# Side-chain changes in a nanobody against a plasmid maintenance system killer protein

The target was a bacterial plasmid maintenance system killer protein.

Target sequence: MATESDEASPQGPDQERAPPLYRDKRTARFANGERVREFQAFEEQAKKRLLILSAAVSRQGLMLLPSNRFEALGGDRKGQFSIRINQQWRICFEWPERSPRPFNIEIVDYH

Starting nanobody, numbered sequentially along the chain: EVQLVESGGGVVQPGGSLRLSCVASRITSTRIGAAWYRQTPGNQRDWLATILSSSLIGYADSVKGRFTVSRDNAKNTVYLQMNSLRPEDTALYYCRDLSNNYWGQGTLVTVSS

Structure prediction before any mutation:
């Protein structure tokens, strides 16, 4: 489900829909415990990394764990961050400074 | 607004068991996931266990095999079953709602002979 974000004026209450926790259906299904065919070859690695992301209290905590290989992304994914599942696959997400948690979490083939 | 209330802490002897509960004020607050942490004075909170949905569960190495996280969505409650307790498990235990990043006030566990 795509998120919608308004650049609201501070003088009136502009309501912004909360972004979804997961960016796409297959990541959401995987996080709900379903088998996802595309993730089958690295399923346990993906589970481990997703649990690490979910338990993180800050971006700094993610950066301090070397196995995450935390990265701020550019180009088409500017504004996103990633942590690695393996050499090819990553978990991408958004986590602006004022957000209490990451959102738009997506398991991505990053070859 | 979500409030989390931990309970079930107390004083137990080494080798003993305790079951902690974390009750949320809103039914959806634990739907996505919850985690348990503990903290000793002067230290940061240590992650212990996470439960995402019904089937993704992870534990810190220090508690794996001794602690079990579970949940009862009908009661909007997450549990931490702690077995084979050791003096180094003495701490203030917190639950955290991963959907909205809320924390409870903590429940004290003291393990002493």
């Amino acid at each position: 489900m795509a998120t919608e974000s308004d650049e609201a004026s501070p003088q009136g209450p502009d309501q912004e829909r909360a972004p979804p926790l997961y960016r796409d259906k297959r990541t959401a299904r995987f996080a709900n415990g379903e088998r996802v065919r595309e993730f089958q070859a690295f399923e346990e690695q993906a589970k481990k990394r997703l649990l690490i992301l979910s338990a993180a209290v800050s971006r700094q905590g993610l950066m301090l764990l070397p196995s995450n290989r935390f990265e701020a992304l550019g180009g088409d994914r500017k504004g996103q961050f990633s942590i690695r599942i393996n050499q090819q696959w990553r978990i991408c997400f958004e986590w602006p400074e004022r957000s209490p948690r990451p959102f738009n979490i997506e398991i991505v083939d990053y070859h | 607004e979500v409030q989390l209330v931990e309970s079930g802490g107390g004083v137990v002897q080494p080798g003993g068991s305790l079951r902690l509960s974390c009750v949320a004020s809103r039914i959806t607050s634990t739907r996505i996931g919850a985690a348990w942490y503990r903290q000793t004075p002067g230290n940061q909170r240590d992650w212990l266990a996470t439960i995402l949905s019904s089937s993704l569960i992870g534990y810190a190495d220090s508690v794996k095999g001794r602690f079990t996280v579970s949940r009862d969505n009908a009661k909007n409650t997450v549990y931490l079953q702690m077995n084979s307790l050791r003096p180094e498990d003495t701490a203030l235990y917190y639950c955290r709602d991963l959907s909205n990043n809320y924390w409870g006030q903590g429940t004290l566990v003291t393990v002493s002979s």

All structures and binding outcomes described here were computed rather than measured.

## The CDR3 and CDR2 loops

The first variant changed binder Ser99 to Tyr in CDR3 and was predicted to be an improved binder. Serine had formed a backbone hydrogen bond to target Arg101. Tyrosine kept that bond and also packed against target Leu21 and Arg101, suggesting that its ring covered surface beyond the reach of serine. This variant became the current lead.

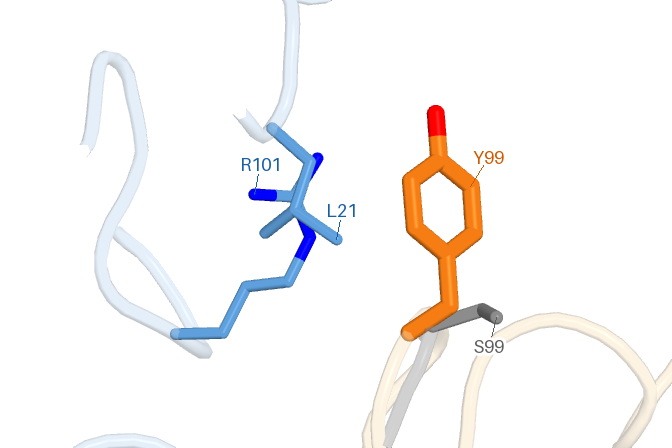
Binder Ser99 to Tyr, with the old side chain in gray, the new one in orange, and target Leu21 and Arg101 in blue. Only one of the repeated predictions is pictured each time, with dashes for its possible hydrogen bonds; the description keeps to bonds found in a majority of the models.

For predicted binding, changing Ser53 to Arg in CDR2 together with Tyr99 to Phe was very harmful. The binder shifted, and position 53 left target Asn32 for Glu4, while position 99 left target Leu21 and Arg101 for Met1. Binder Leu52 and Leu98 lost packing on the target helix around Ser54. New contacts, including a salt bridge from binder Asp61 to target Lys48, apparently did not compensate.

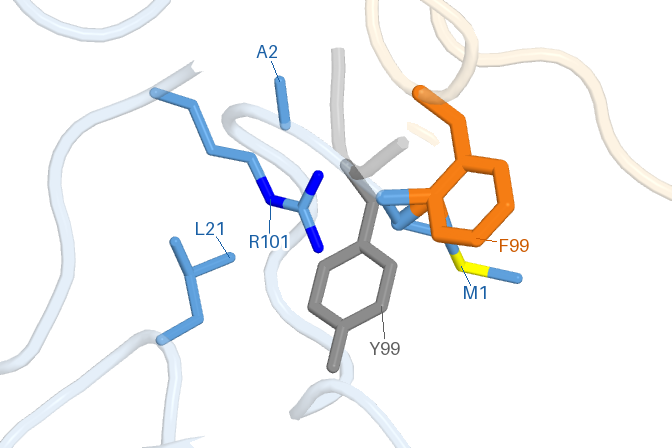
Binder Tyr99 to Phe, with target Met1, Ala2, Leu21 and Arg101.

Changing Ser55 to Pro and Gly58 to Val rendered the binder much less potent in the prediction. Ser55 had hydrogen-bonded to the backbone of target Gly33, and Gly58 had grazed target Leu51. The variant could not be placed reliably on the target. Proline lacks a hydrogen-bond donor and both changes restrict the backbone, so either could have disturbed CDR2.

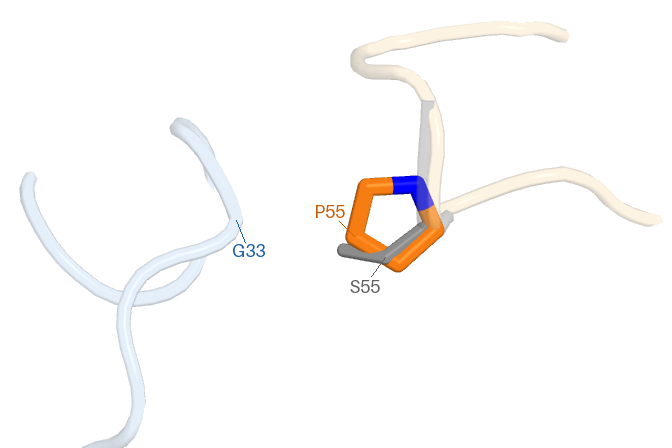
Binder Ser55 to Pro, with target Gly33.

## Around the target helix bearing Leu51 and Ser54

The binder with Leu52 changed to Trp was computed to be severely impaired. Leucine had rested against target Leu50, Leu51 and Ser54. In a shifted pose, tryptophan kept only Ser54 of these, reaching instead to target Leu21 and hydrogen-bonding to target Tyr22. The indole was probably too large for the patch that leucine occupied.

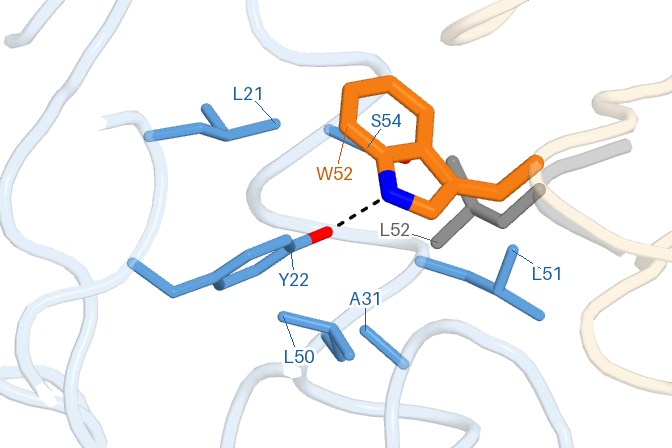
Binder Leu52 to Trp, with target Leu21, Tyr22, Leu50, Leu51 and Ser54.

Combining binder Ile32 to Leu, Leu52 to Thr and Tyr99 to Leu was highly detrimental to modelled binding. No dependable complex emerged. In the current lead, Ile32 of CDR1 only brushed target Leu21, whereas Leu52 lay against the helix and Tyr99 against target Leu21 and Arg101. Shrinking those two side chains may have removed important packing, although the changes were not separated.

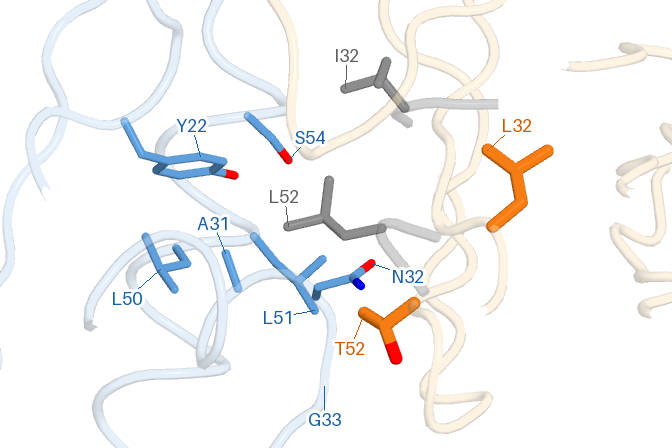
Binder Leu52 to Thr and Ile32 to Leu, with target Tyr22, Asn32, Leu50, Leu51 and Ser54.

Changing Arg96 to Val in CDR3 left the binder with far lower predicted affinity. Arginine had hydrogen-bonded to the backbone of target Ala55 and Ala56, where the helix ends, but valine made no lasting contact. The binder moved, and its Tyr99 lost the backbone bond to target Arg101. Carbonyls exposed at the end of a helix suit a long, positively charged donor, which probably explains the loss.

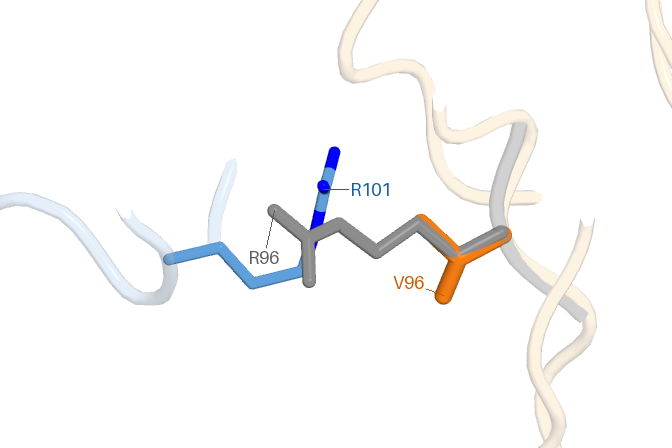
Binder Arg96 to Val, with target Arg101 and the old binder superposed on the new pose.

For binder Ile57 to Pro, the computed verdict was a greatly weakened binder. Both residues made only glancing contact with target Leu51, while in CDR3, binder Asn101 lost its hydrogen bond to the backbone of target Pro100. These contacts hardly explain so large an effect; proline may have strained the CDR2 backbone.

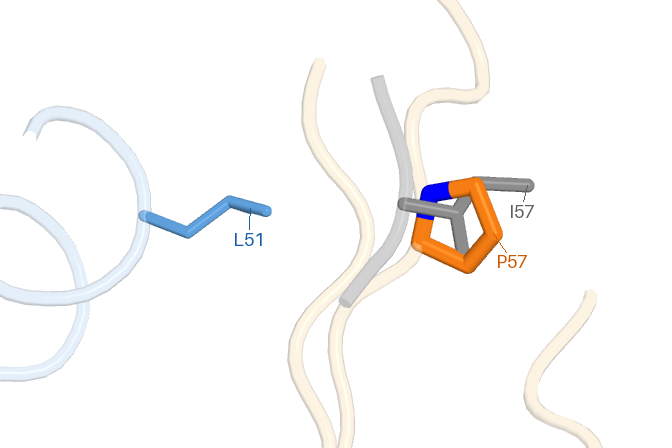
Binder Ile57 to Pro, with target Leu51.

## The target's Pro100 loop and the helix face

Changing binder Tyr99 to Gln and Asn101 to Leu was harmful to predicted binding. Gln99 kept the backbone bond to target Arg101 but lost the ring's packing. Leu101 lay against target Pro100 and Arg101 without asparagine's hydrogen bond to the Pro100 backbone. Binder Arg96 also lost both bonds at the helix end, and Leu98 left target Ser54, so the cost may have been spread across CDR3.

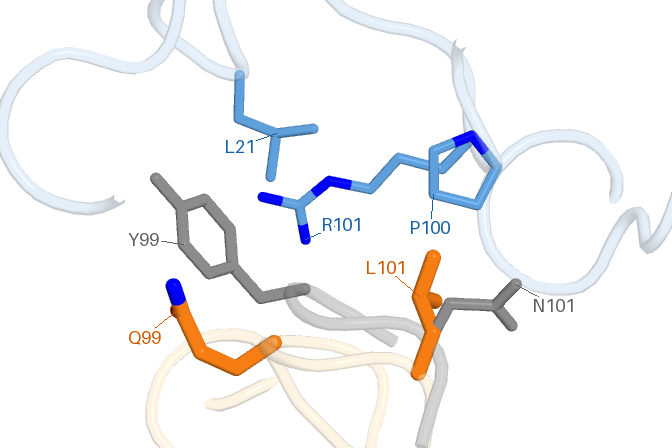
Binder Asn101 to Leu and Tyr99 to Gln, with target Leu21, Pro100 and Arg101.

Leu52 to Gln with Leu98 to Asp made the binder far less potent by prediction. Both leucines had packed against target Ser54, with Leu52 also covering target Leu50 and Leu51, and the variant found no well-defined position. Burying a polar amide and a charged carboxylate against this largely nonpolar surface was probably unfavorable.

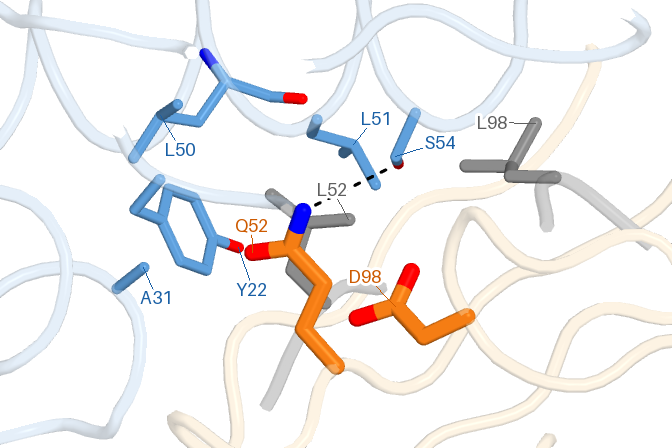
Binder Leu52 to Gln and Leu98 to Asp, with target Leu50, Leu51 and Ser54.

A variant carrying Thr50 to Val, Leu52 to Phe and Leu98 to Gln was predicted to be a much poorer binder. All three original residues had touched the helix, Thr50 at target Leu51. The new arrangement was too uncertain to interpret, leaving both bulk at position 52 and polarity at position 98 among the possible causes.

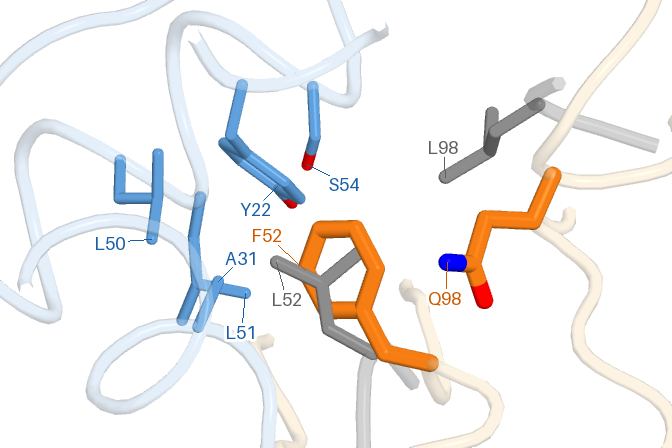
Binder Leu52 to Phe and Leu98 to Gln, with target Leu50, Leu51 and Ser54.

## The surfaces around target Asn32 and Ala18

For modelled binding, changing binder Ser53 to Tyr was unfavorable. Serine had touched target Asn32. Tyrosine kept that contact and added target Tyr22 and Ala31, while the pose shifted. The added contacts do not explain the decline, though accommodating the ring may have worsened the overall fit.

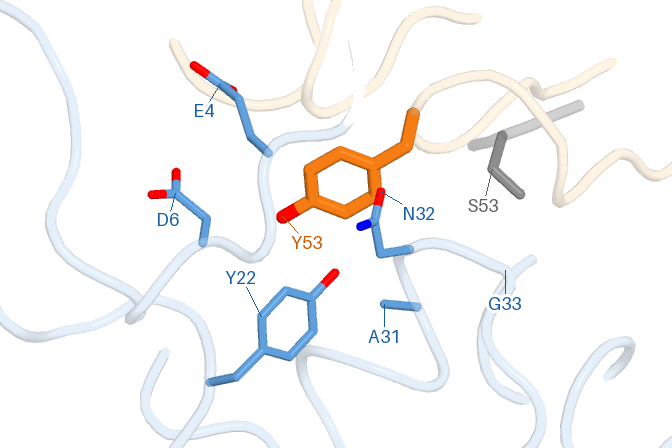
Binder Ser53 to Tyr, with target Tyr22, Ala31 and Asn32.

Changing Asn100 to Tyr and Asn101 to Gly in CDR3 rendered the binder much more potent in the prediction. Asn100 had made no persistent contact, whereas Tyr100 packed against target Ala18. Gly101 gave up the hydrogen bond to target Pro100. As the pose adjusted, binder Arg96 exchanged its bond to the backbone of target Ala55 for one to that of Pro100, and binder Leu98 left target Ser54. Glycine may have given the loop freedom to place the new ring, but neither change was tested alone. Both were carried into the current lead.

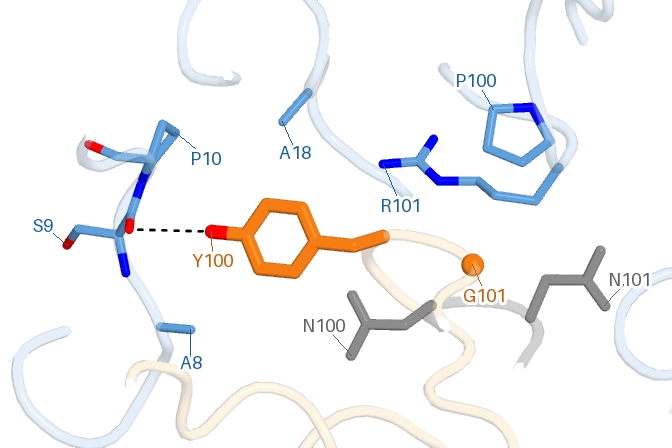
Binder Asn100 to Tyr and Asn101 to Gly, with target Pro10, Ala18, Pro100 and Arg101.

Against this lead, Ser53 to Pro with Ser55 to Thr gave a binder predicted to be strongly impaired. Both serines had hydrogen-bonded to the backbone of target Gly33, and Ser53 had also touched target Asn32. Neither replacement held a stable contact. The binder moved, losing some helix packing and the contact between its Tyr100 and target Ala18, which suggests that this CDR2 turn helped set its orientation.

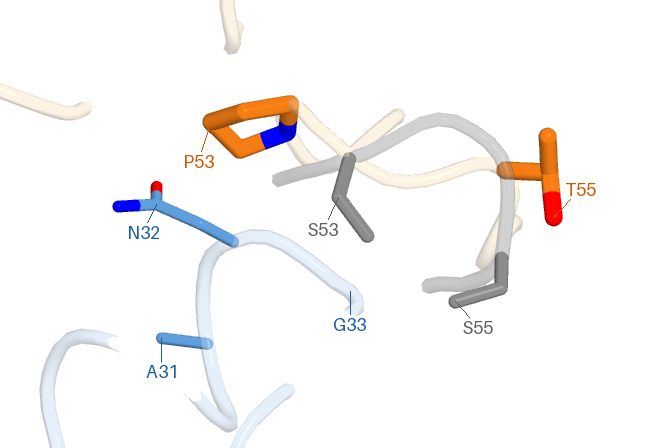
Binder Ser53 to Pro and Ser55 to Thr, with target Ala31, Asn32 and Gly33.

Together, binder Arg31 to Asn, Gly33 to Lys and Ser55 to Thr were beneficial for predicted binding. The two CDR1 positions had previously lacked steady contacts. Asn31 now packed against and hydrogen-bonded to target Asn32, while Lys33 lay against target Tyr22 and bonded to target Asn32 and the Ala31 backbone. Binder Arg96, Leu98 and Tyr102 gained packing on target Val57, Ser54 and Gln15, respectively. Thr55 lost the bond to target Gly33, a loss that the new polar network plausibly outweighed. All three changes entered the current lead.

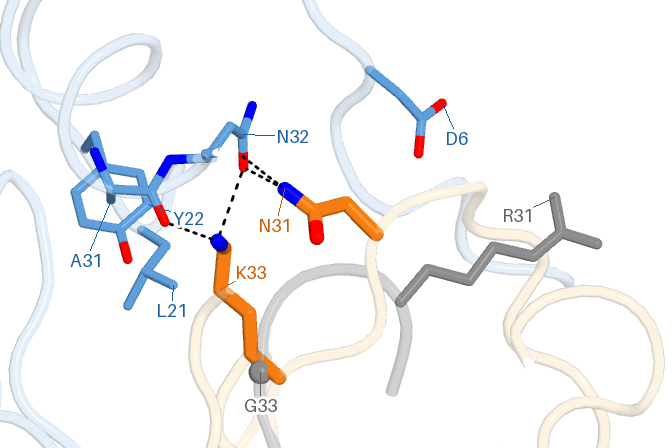
Binder Gly33 to Lys and Arg31 to Asn, with target Tyr22, Ala31 and Asn32.

## The helix face and its flanking loops

Leu52 to Arg, Ile57 to Gly and Tyr100 to Leu sharply reduced the binder's expected affinity. No credible bound arrangement was obtained. The changes put a charge where Leu52 had met target Leu50 and Leu51, loosened the CDR2 backbone, and removed a ring that by then packed against target Pro10, Gln15 and Ala18. Any of these could have contributed.

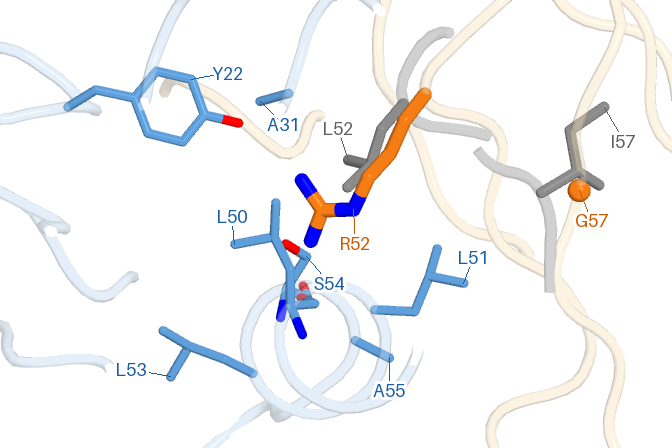
Binder Leu52 to Arg and Ile57 to Gly, superposed on the earlier design's pose, with target Leu50, Leu51, Ser54 and Ala55.

The variant with Gly58 to Tyr, Leu98 to Phe and Tyr99 to Arg was computed to be a weaker binder. Tyr58 packed against target Leu51, and Phe98 extended from target Ser54 to Leu21, Pro102 and Ile105. Arg99 retained the tyrosine's contacts and added salt bridges to target Asp6 and Glu7. Binder Leu56 and Tyr102, however, lost target Leu51 and Gln15, respectively. The contacts leave the outcome largely unexplained, although exposed salt bridges often contribute little.

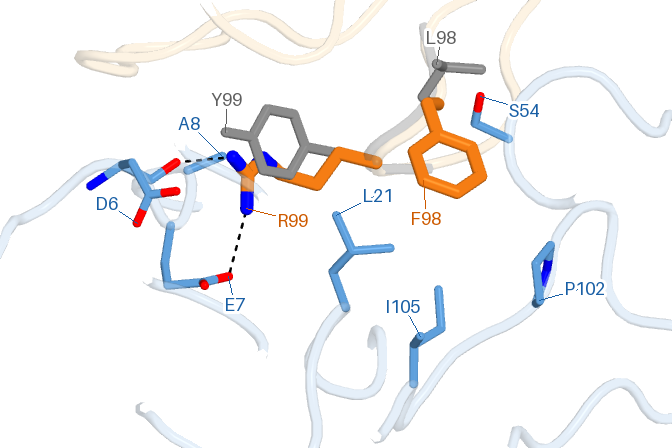
Binder Tyr99 to Arg and Leu98 to Phe, with target Asp6, Glu7, Leu21, Ser54, Pro102 and Ile105.

For predicted binding, changing binder Thr55 to Gln was essentially inconsequential. Threonine had skimmed target Gly33 and Lys47, and glutamine packed against Gly33 without a hydrogen bond. This position seemed to tolerate either polar side chain, and the current lead kept threonine.

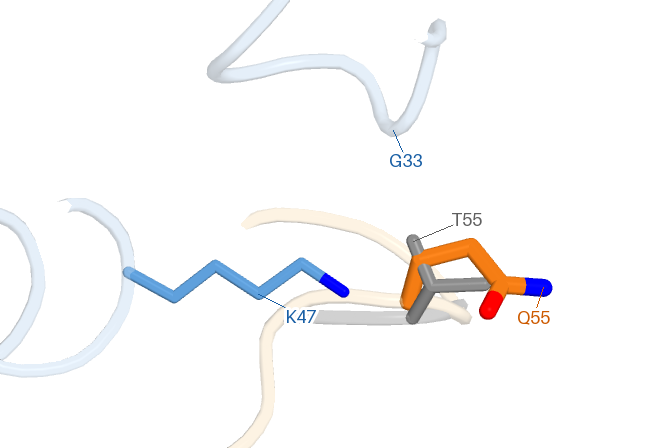
Binder Thr55 to Gln, with target Gly33 and Lys47.

## The whole interface

The best design combined Arg31 to Asn, Gly33 to Lys, Ser55 to Thr, Ser99 to Tyr, Asn100 to Tyr and Asn101 to Gly. It was predicted to bind far better than the starting nanobody, with a confidently modelled interface.

Final sequence: EVQLVESGGGVVQPGGSLRLSCVASRITSTNIKAAWYRQTPGNQRDWLATILSSTLIGYADSVKGRFTVSRDNAKNTVYLQMNSLRPEDTALYYCRDLYYGYWGQGTLVTVSS

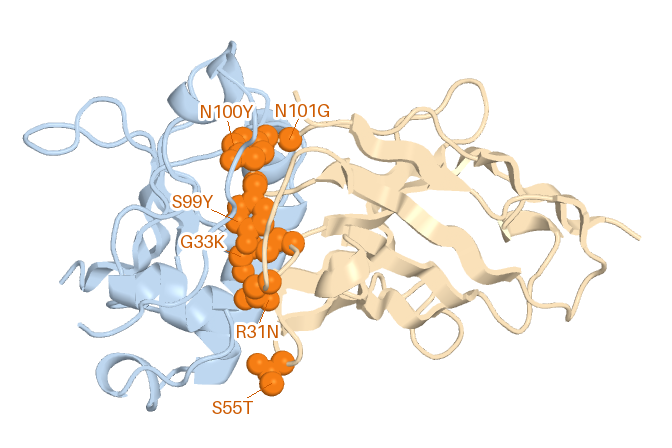
The final complex, with the target in pale blue, the binder in pale orange, and side chains that differ from the start as orange spheres.

The predictions favored moderately sized, mostly nonpolar side chains against the target helix, supplied by binder Thr50, Leu52, Leu56 and Leu98. At the helix end, framework Tyr37, Trp47 and Trp103 covered target Ala55 and Val57, and binder Arg96 provided a long donor to the target backbone. In CDR3, the predictions favored Tyr99 against target Leu21, and the pairing of Tyr100 with Gly101, which placed a ring by target Pro10, Gln15 and Ala18. Around target Asn32, they favored a small residue at binder position 53 and, as part of a combined change, hydrogen-bonding side chains at 31 and 33.

The predictions disfavored trimming binder Arg96 to valine, and every variant that replaced Leu52 or put proline into CDR2, although most of those carried other changes too. Extra bulk or salt bridges did not ensure better predicted binding; the favored variants added contacts while leaving most of the helix packing intact.